# Editing a nanobody against Cas2

The target is the CRISPR-associated endoribonuclease Cas2 from a Leptospiraceae bacterium.

Target sequence: MKNLWIISYDISNPKRLRKVAKFLEGYGTRIQESVFKVYVNDRDIEKIKWELTKKIEEIDSIFYFRFCNSCAERIQNQNPKLFQFDKDLTFRIF

Starting nanobody, numbered sequentially along the chain: QVQLQESGGGLVQAGGSLRLSCAASGYNISGYILGWYRQAPGKEREFVAAISDSGVTFYADSVKGRFTISRDNAKNTVYLQMNSLKPEDTAVYYCAAIRVEGRPRYYWGQGTQVTVSS

Predicted structure:
Amino acid sequence: MKNLWIISYDISNPKRLRKVAKFLEGYGTRIQESVFKVYVNDRDIEKIKWELTKKIEEIDSIFYFRFCNSCAERIQNQNPKLFQFDKDLTFRIF
Amino acid sequence: QVQLQESGGGLVQAGGSLRLSCAASGYNISGYILGWYRQAPGKEREFVAAISDSGVTFYADSVKGRFTISRDNAKNTVYLQMNSLKPEDTAVYYCAAIRVEGRPRYYWGQGTQVTVSS
Repeated sequence: MKNLWIISYDISNPKRLRKVAKFLEGYGTRIQESVFKVYVNDRDIEKIKWELTKKIEEIDSIFYFRFCNSCAERIQNQNPKLFQFDKDLTFRIF
Repeated sequence: QVQLQESGGGLVQAGGSLRLSCAASGYNISGYILGWYRQAPGKEREFVAAISDSGVTFYADSVKGRFTISRDNAKNTVYLQMNSLKPEDTAVYYCAAIRVEGRPRYYWGQGTQVTVSS
């Protein structure tokens, strides 16, 4: 079963920042400067966490937010033309 | 503070088996990725195996199919079953507990020697 995850990071080094962003683009979509959405199952989110831990340093930080699918439907966006949620459970991708 | 203590190392002939244990004390390790790393003389410490809090496992290519990582959260312990051992597996094996949310934090044991003779 896949869920929406929002991944938010704070990475000060530009090279590490680019590596993290490039890695996450393989799984999902950037929605803000340091925020990605991914729609993945439990095995893939654990793989993402494992791989990201290897790409960041102790000065950096990353948070992972899981949304149930009904909760994901209620995420509000001040500018909906620039922000879309991707889900497998019948939500339309914008 | 997480404290980790490895046990189960020793001398074994090639083709043999060993089971390493790593017990965490004074703290609950729920929510951590637990892992095993090794360091041979004159080489850098290298990844061997890891297991997430939810039980998802990761292995270095050199040990896939021979080593099995597991965890027992009730005993606050992680295990490494090492089968079909080769001389190139000779190293000091270190247990690790890794916090992956927020700032990453690595906690290390003191290591246990594994020696595989031909």

Every structure and binding effect described here is computed, and none is measured.

## F58V

Is the target predicted to be bound less tightly after F58V?

Yes, far less tightly. In the starting design, F58 of the binder's CDR2 lies against K47 and W50 on a target helix. With valine, the complex has no reliable predicted arrangement. The short side chain probably cannot replace the ring's broad contact with the tryptophan. The start remains the working design.

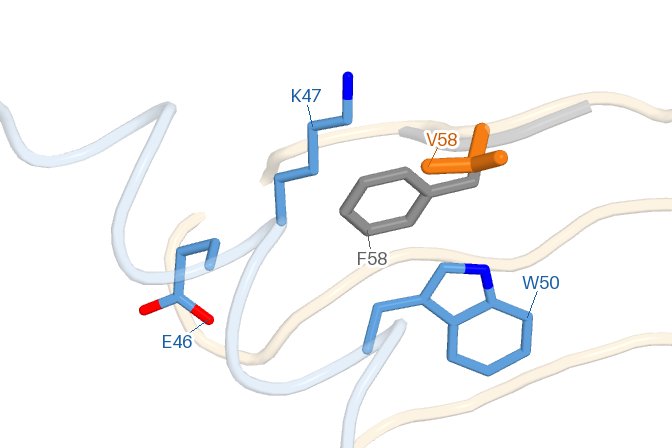
F58V laid onto the earlier design's pose, with the old side chain in gray, the new one in orange and target E46, K47 and W50 in blue. Throughout, dashed lines are the polar contacts of just the one model drawn; the text counts only contacts that most of the models share.

## S52Y

With S52Y, is the binder expected to become less sticky toward the target?

Yes, much less sticky. The binder's S52, in CDR2, rests against target E46, while the tyrosine variant cannot be placed with confidence. A large ring may simply not fit where serine sits so close to the helix. The edit is dropped.

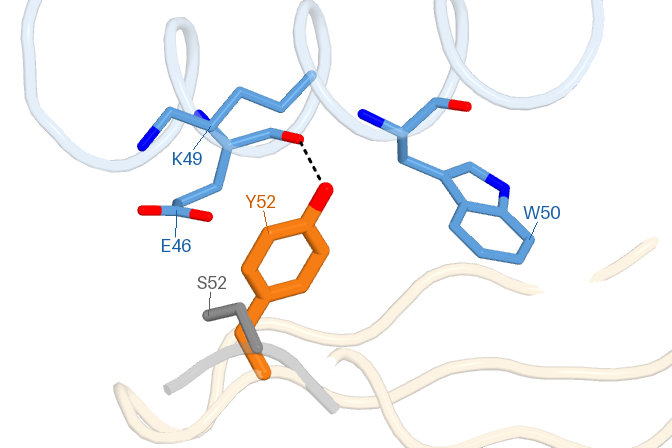
S52Y with target E46, K49 and W50.

## G102N

Does G102N help or harm predicted binding?

It harms it. G102 in the binder's CDR3 forms a backbone-to-backbone hydrogen bond with I62 on a target strand. With asparagine, the binder's position becomes uncertain. Glycine can adopt backbone angles that other residues find costly, and this pairing may depend on that freedom. G102 stays.

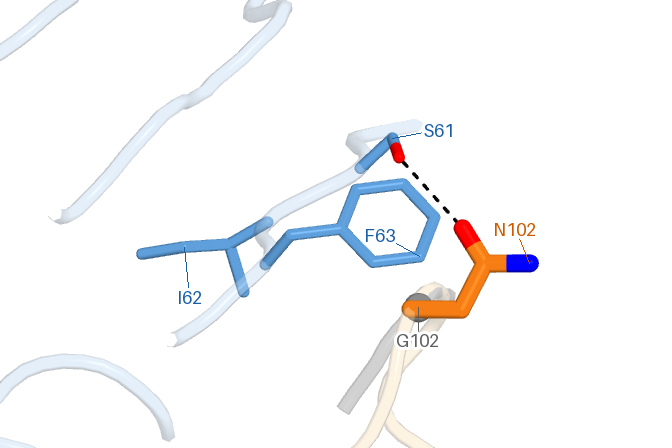
G102N with target S61, I62 and F63.

## F58R

Is F58R predicted to compromise binding?

Yes, severely. The binder's F58 contacts with target K47 and W50 give way to a complex with no dependable placement. Arginine can stack on tryptophan, but it is flexible and would bring positive charge near K47, which may make it a poor substitute. The working design is unchanged.

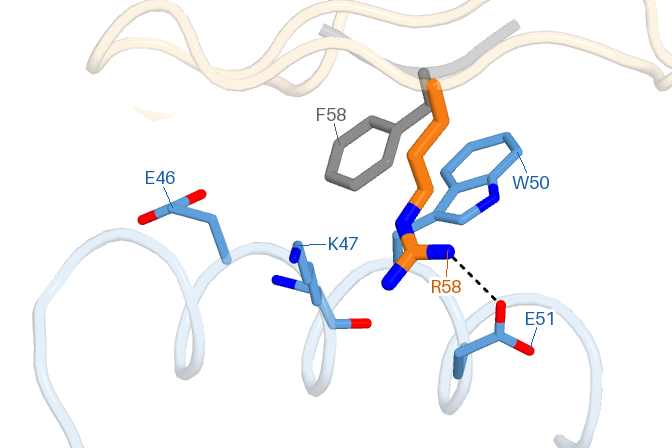
F58R with target E46, K47, W50 and E51.

## Y106R

Should we expect a looser hold on the target after Y106R?

No, a tighter one is predicted. Y106 in the binder's CDR3 leans on target T53, whereas arginine makes a hydrogen bond to that residue's backbone. The binder's I98 also comes into contact with T53. Arginine may suit this spot near the target's acidic loop, though the gain could also come from the loop settling differently without tyrosine. Y106R enters the working design.

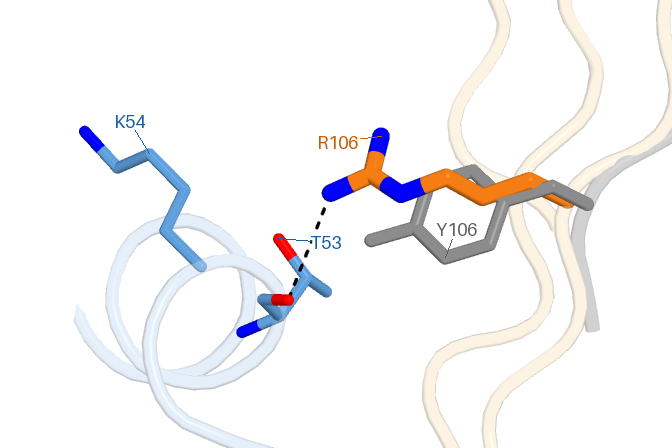
Y106R with target T53 and K54.

## S54V

Does the S54V variant come out less sticky in the predictions?

No, about equally sticky. S54 in the binder's CDR2 only grazes target E46, and valine makes fuller contact with it. A little more nonpolar surface against a charged residue at the rim apparently adds little. The working design keeps serine.

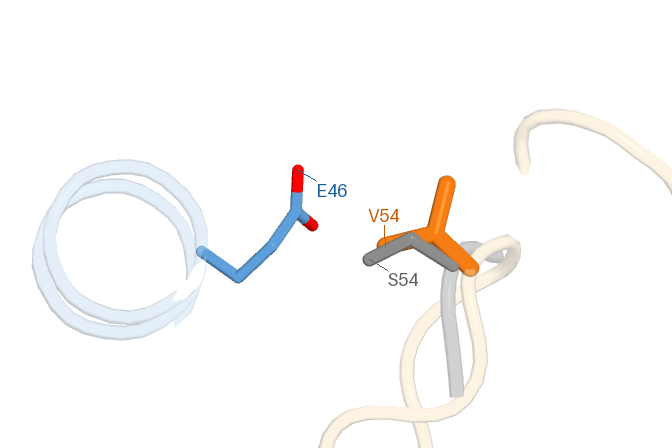
S54V with target E46.

## R103L

Is R103L expected to help binding or harm it?

It harms predicted binding greatly. R103 in the binder's CDR3 only brushes target E58, I59, D60 and S61, yet the leucine variant has no trustworthy position on the target. Such light contacts do not explain the loss. One possibility is that arginine's charge complements E58 and D60 from a distance. R103 is retained.

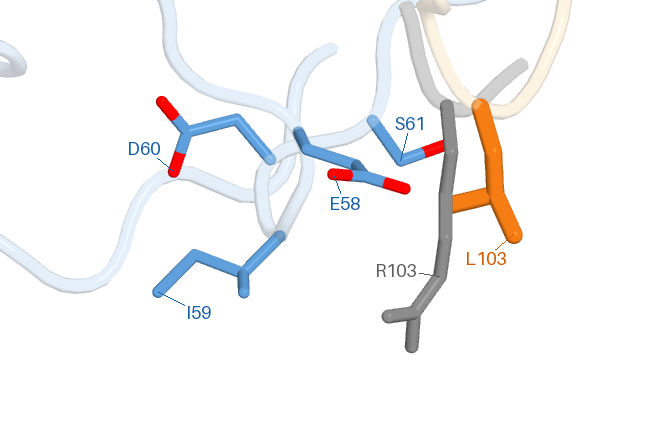
R103L with target E58, I59, D60 and S61.

## E101Q

Does E101Q compromise the modelled binding?

No, it is essentially intact. E101 in the binder's CDR3 sits against target F63, and glutamine reaches both F63 and Y64. The side chains are similar in shape, so the result suggests that the negative charge matters little here. The edit is not adopted.

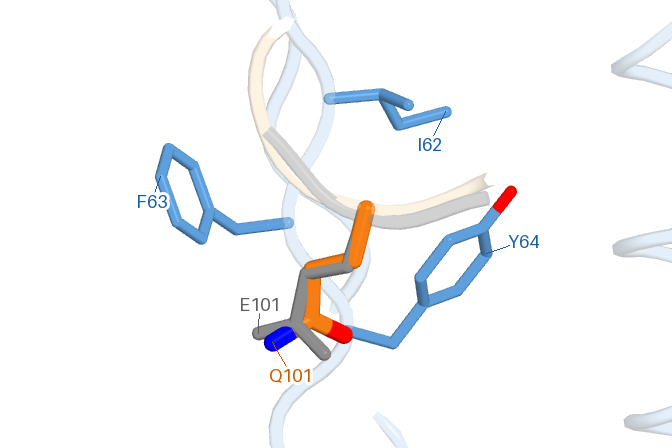
E101Q with target I62, F63 and Y64.

## R106E

Will predicted binding be weaker after R106E?

Yes, far weaker. The binder's R106 donates a hydrogen bond to the backbone of target T53, and with glutamate no convincing complex emerges. Glutamate cannot donate that bond, and its charge may be repelled by nearby target E57 and E58. The working design keeps R106.

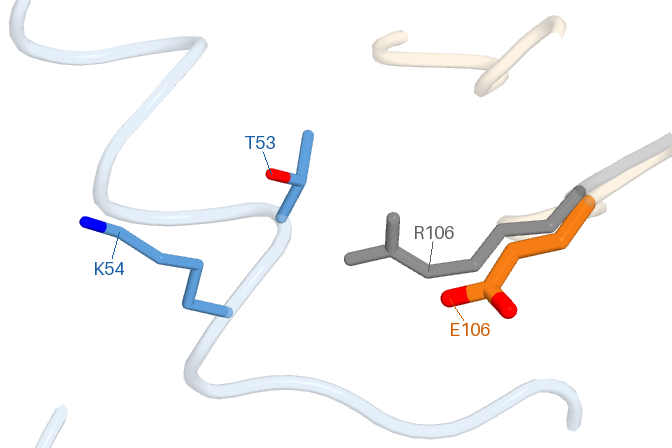
R106E with target T53 and K54.

## F58L

With F58L, does the binder lose stickiness in the predictions?

Yes, a great deal. Phenylalanine at binder position 58 covers target K47 and W50, while leucine leaves the binding arrangement unresolved. Leucine is hydrophobic and larger than valine, so the result suggests that the flat aromatic face matters as well as greasiness. F58 stays.

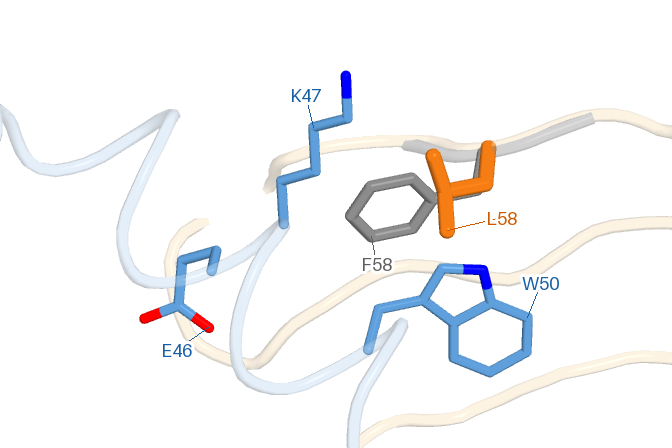
F58L laid onto the earlier design's pose, with target E46, K47 and W50.

## V56W

Does V56W work for or against predicted binding?

Against it. V56 in the binder's CDR2 nestles against target R43 and E46. Tryptophan keeps those partners and extends to D42, so the contacts alone do not account for the decline. A bulky ring may sit awkwardly among these charged residues or shield them from water. The edit is set aside.

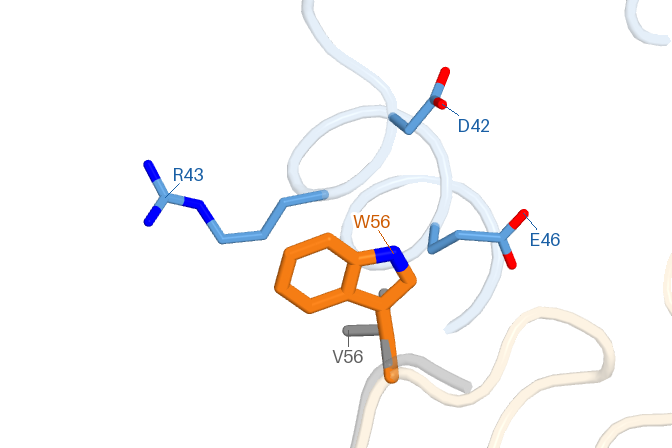
V56W with target D42, R43 and E46.

## I33F

Is binding expected to suffer with I33F?

No, it is predicted to strengthen. I33 in the binder's CDR1 touches only target W50, whereas phenylalanine spans E46, K49 and W50. The ring plausibly fills space along the helix, meeting both the tryptophan and the nonpolar stems of its charged neighbours.

Other contacts shift too. The binder's E101 gains a salt bridge with target K49 and trades F63 for Y64, while binder I98 loses touch with T53. I33F joins Y106R in the working design.

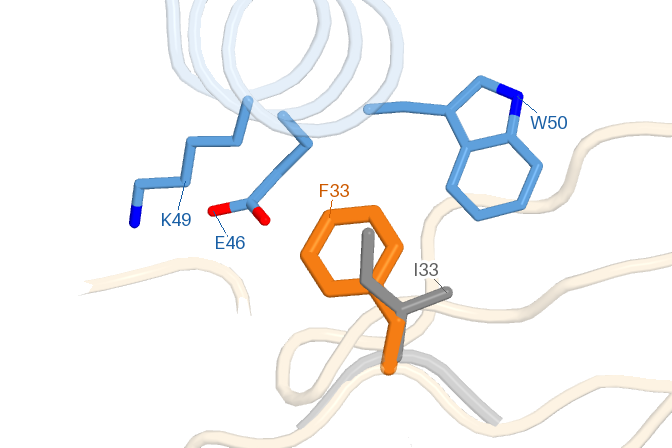
I33F with target E46, K49 and W50.

## F58R again

Is the target predicted to be held less tightly when F58R is made in this working design?

Yes, far less tightly. The binder's F58 now meets target E46 as well as K47 and W50, and arginine again leaves the placement in doubt. The new ring at binder position 33 does not appear to compensate for losing this one. The edit is dropped.

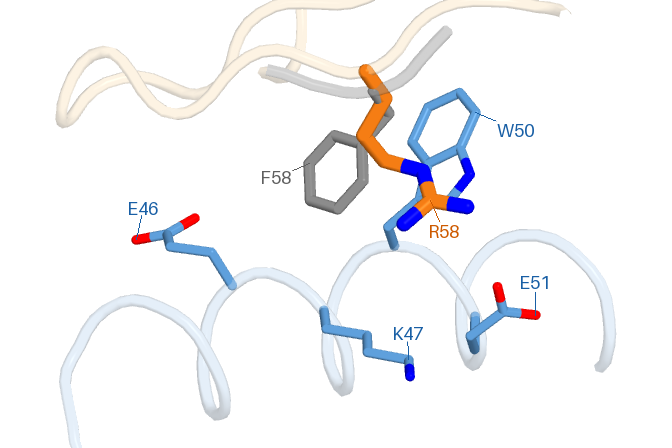
F58R with target E46, K47, W50 and E51.

## P104F

Does P104F make the modelled binder less sticky?

No, it becomes stickier. P104 in the binder's CDR3 lies along target I56, E57 and E58. Phenylalanine keeps these contacts, adds T53 and forms a backbone-to-backbone hydrogen bond with D60. The backbone of binder R106 also gains a hydrogen bond to target E58.

Proline lacks a backbone NH and restricts the chain, so replacing it may let CDR3 pair more closely with the target's loop. The ring and the freed backbone could both contribute. P104F is carried forward.

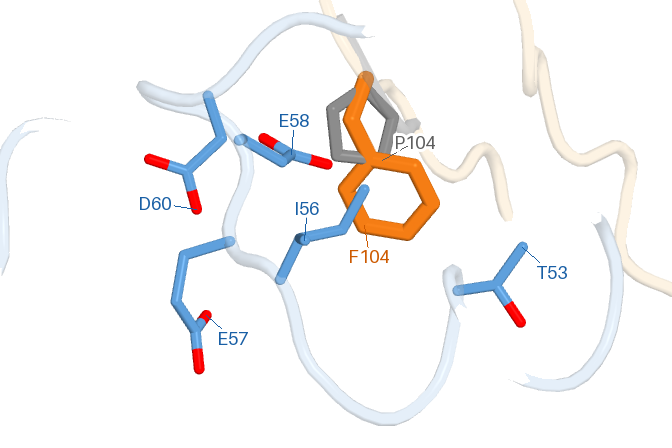
P104F with target T53, I56, E57, E58 and D60.

## R106V

Is R106V a help or a hindrance to computed binding?

Neither, really. Valine at binder position 106 loses the hydrogen bond to target T53 but keeps the one from its own backbone to E58. With F33 and F104 present, neither arginine's charge nor its side-chain bond seems essential. The earlier glutamate result may therefore owe more to adding negative charge than to removing arginine. The working design retains R106.

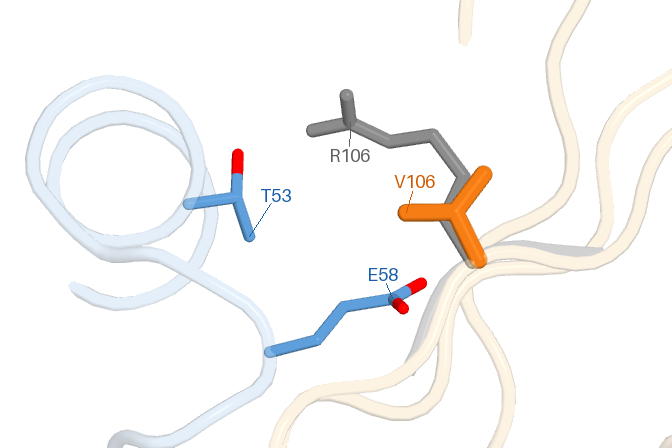
R106V with target T53 and E58.

## F58L again

Does F58L compromise predicted binding in the present working design?

Yes, though less severely than before. Where the binder's F58 touches target K47 and W50, leucine reaches only W50. The contacts gained since the earlier attempt may now hold the complex in place, but leucine still covers less of the helix. F58 remains.

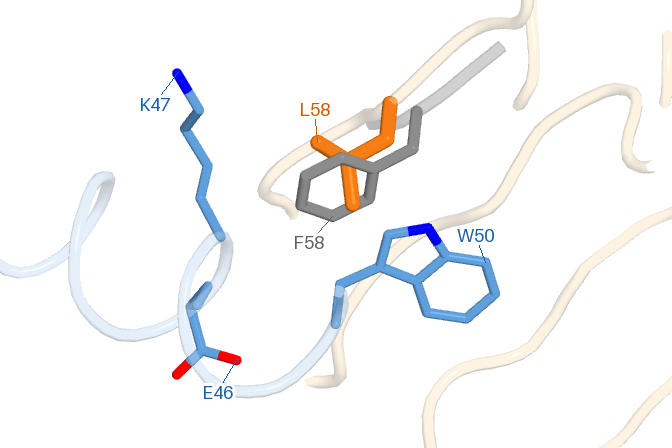
F58L with target E46, K47 and W50.

## E101D

Is a weaker grip predicted after E101D?

No, about the same grip. In the current working design, binder E101 only skims target I62, F63 and Y64. The shorter aspartate rests against Y64 and forms a hydrogen bond to its backbone. That bond brings no clear gain, perhaps because it replaces similar bonds to water. E101 is kept.

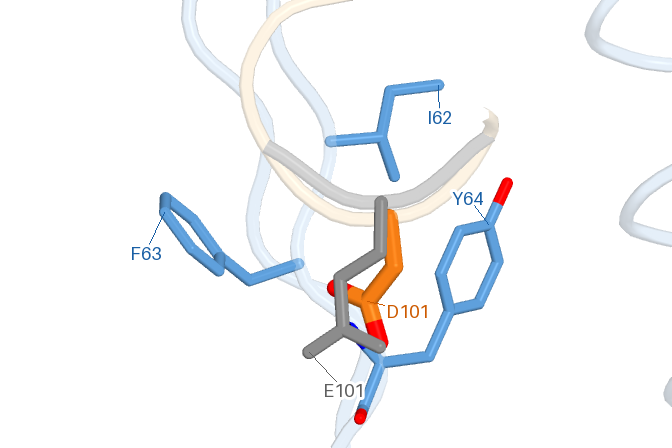
E101D with target I62, F63 and Y64.

## F33N

Is the F33N variant expected to be less sticky toward the target?

Yes, far less. The binder's F33 stretches across target E46, K49 and W50, but asparagine scarcely reaches W50. Binder S52 also loses its contact with E46, and a new contact between binder E101 and target K49 does not make up the difference. Together with the isoleucine result, this suggests that the site rewards a large nonpolar side chain. F33 stays.

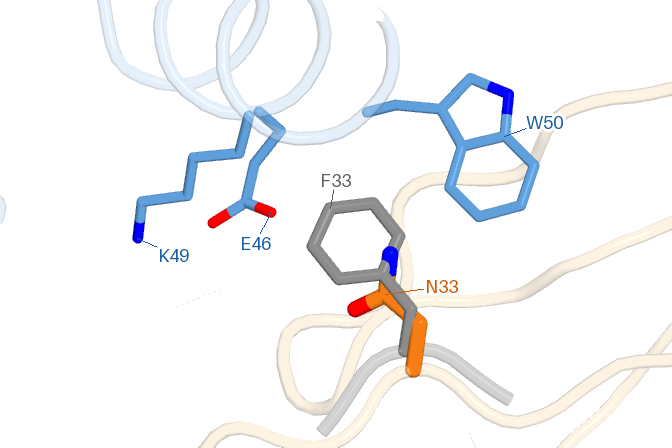
F33N with target E46, K49 and W50.

## The resulting design

The best design combines I33F, P104F and Y106R. It is predicted to bind far better than the start, and its interface is modelled with confidence.

Final sequence: QVQLQESGGGLVQAGGSLRLSCAASGYNISGYFLGWYRQAPGKEREFVAAISDSGVTFYADSVKGRFTISRDNAKNTVYLQMNSLKPEDTAVYYCAAIRVEGRFRRYWGQGTQVTVSS

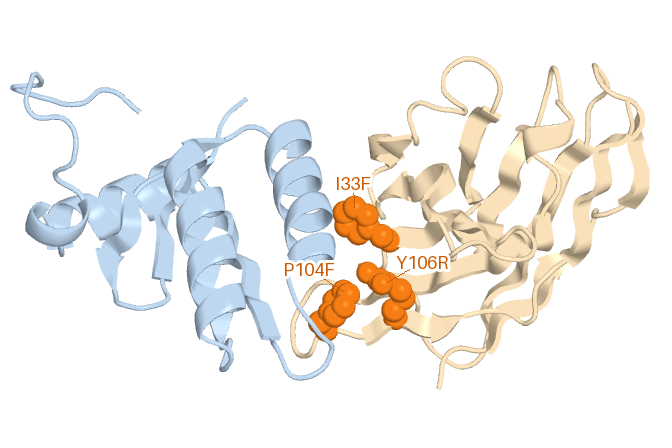
The whole final complex, with the target in pale blue, the binder in pale orange and the side chains that differ from the start as orange spheres.

## What does this target want from a binder?

The predictions favor a nonpolar enclosure around target W50, built from binder F33, F47, A50, F58 and I98. Phenylalanine is the best residue tried at both 33 and 58, where it also covers neighbouring helix residues. Of this group, only those positions were edited. Beside it, compact residues at binder 52 and 56 suit target E46 and R43.

They also favor a CDR3 that follows the target's helix, loop and strand. Binder V100 lies against target K49 and T53, G102 pairs with the backbone of I62, and F104 contacts T53 and I56 through E58 while pairing with the backbone of D60. Near this acidic loop, arginine is preferred to leucine at binder 103, and either arginine or valine serves at 106. Binder positions 54 and 101 tolerate the modest changes tried.

The changes to avoid, by these predictions, are replacing the ring at binder 58, putting a small polar residue at 33, adding large aromatics at 52 or 56, giving up G102 or R103, and placing negative charge at 106. An added contact alone does not guarantee better predicted binding.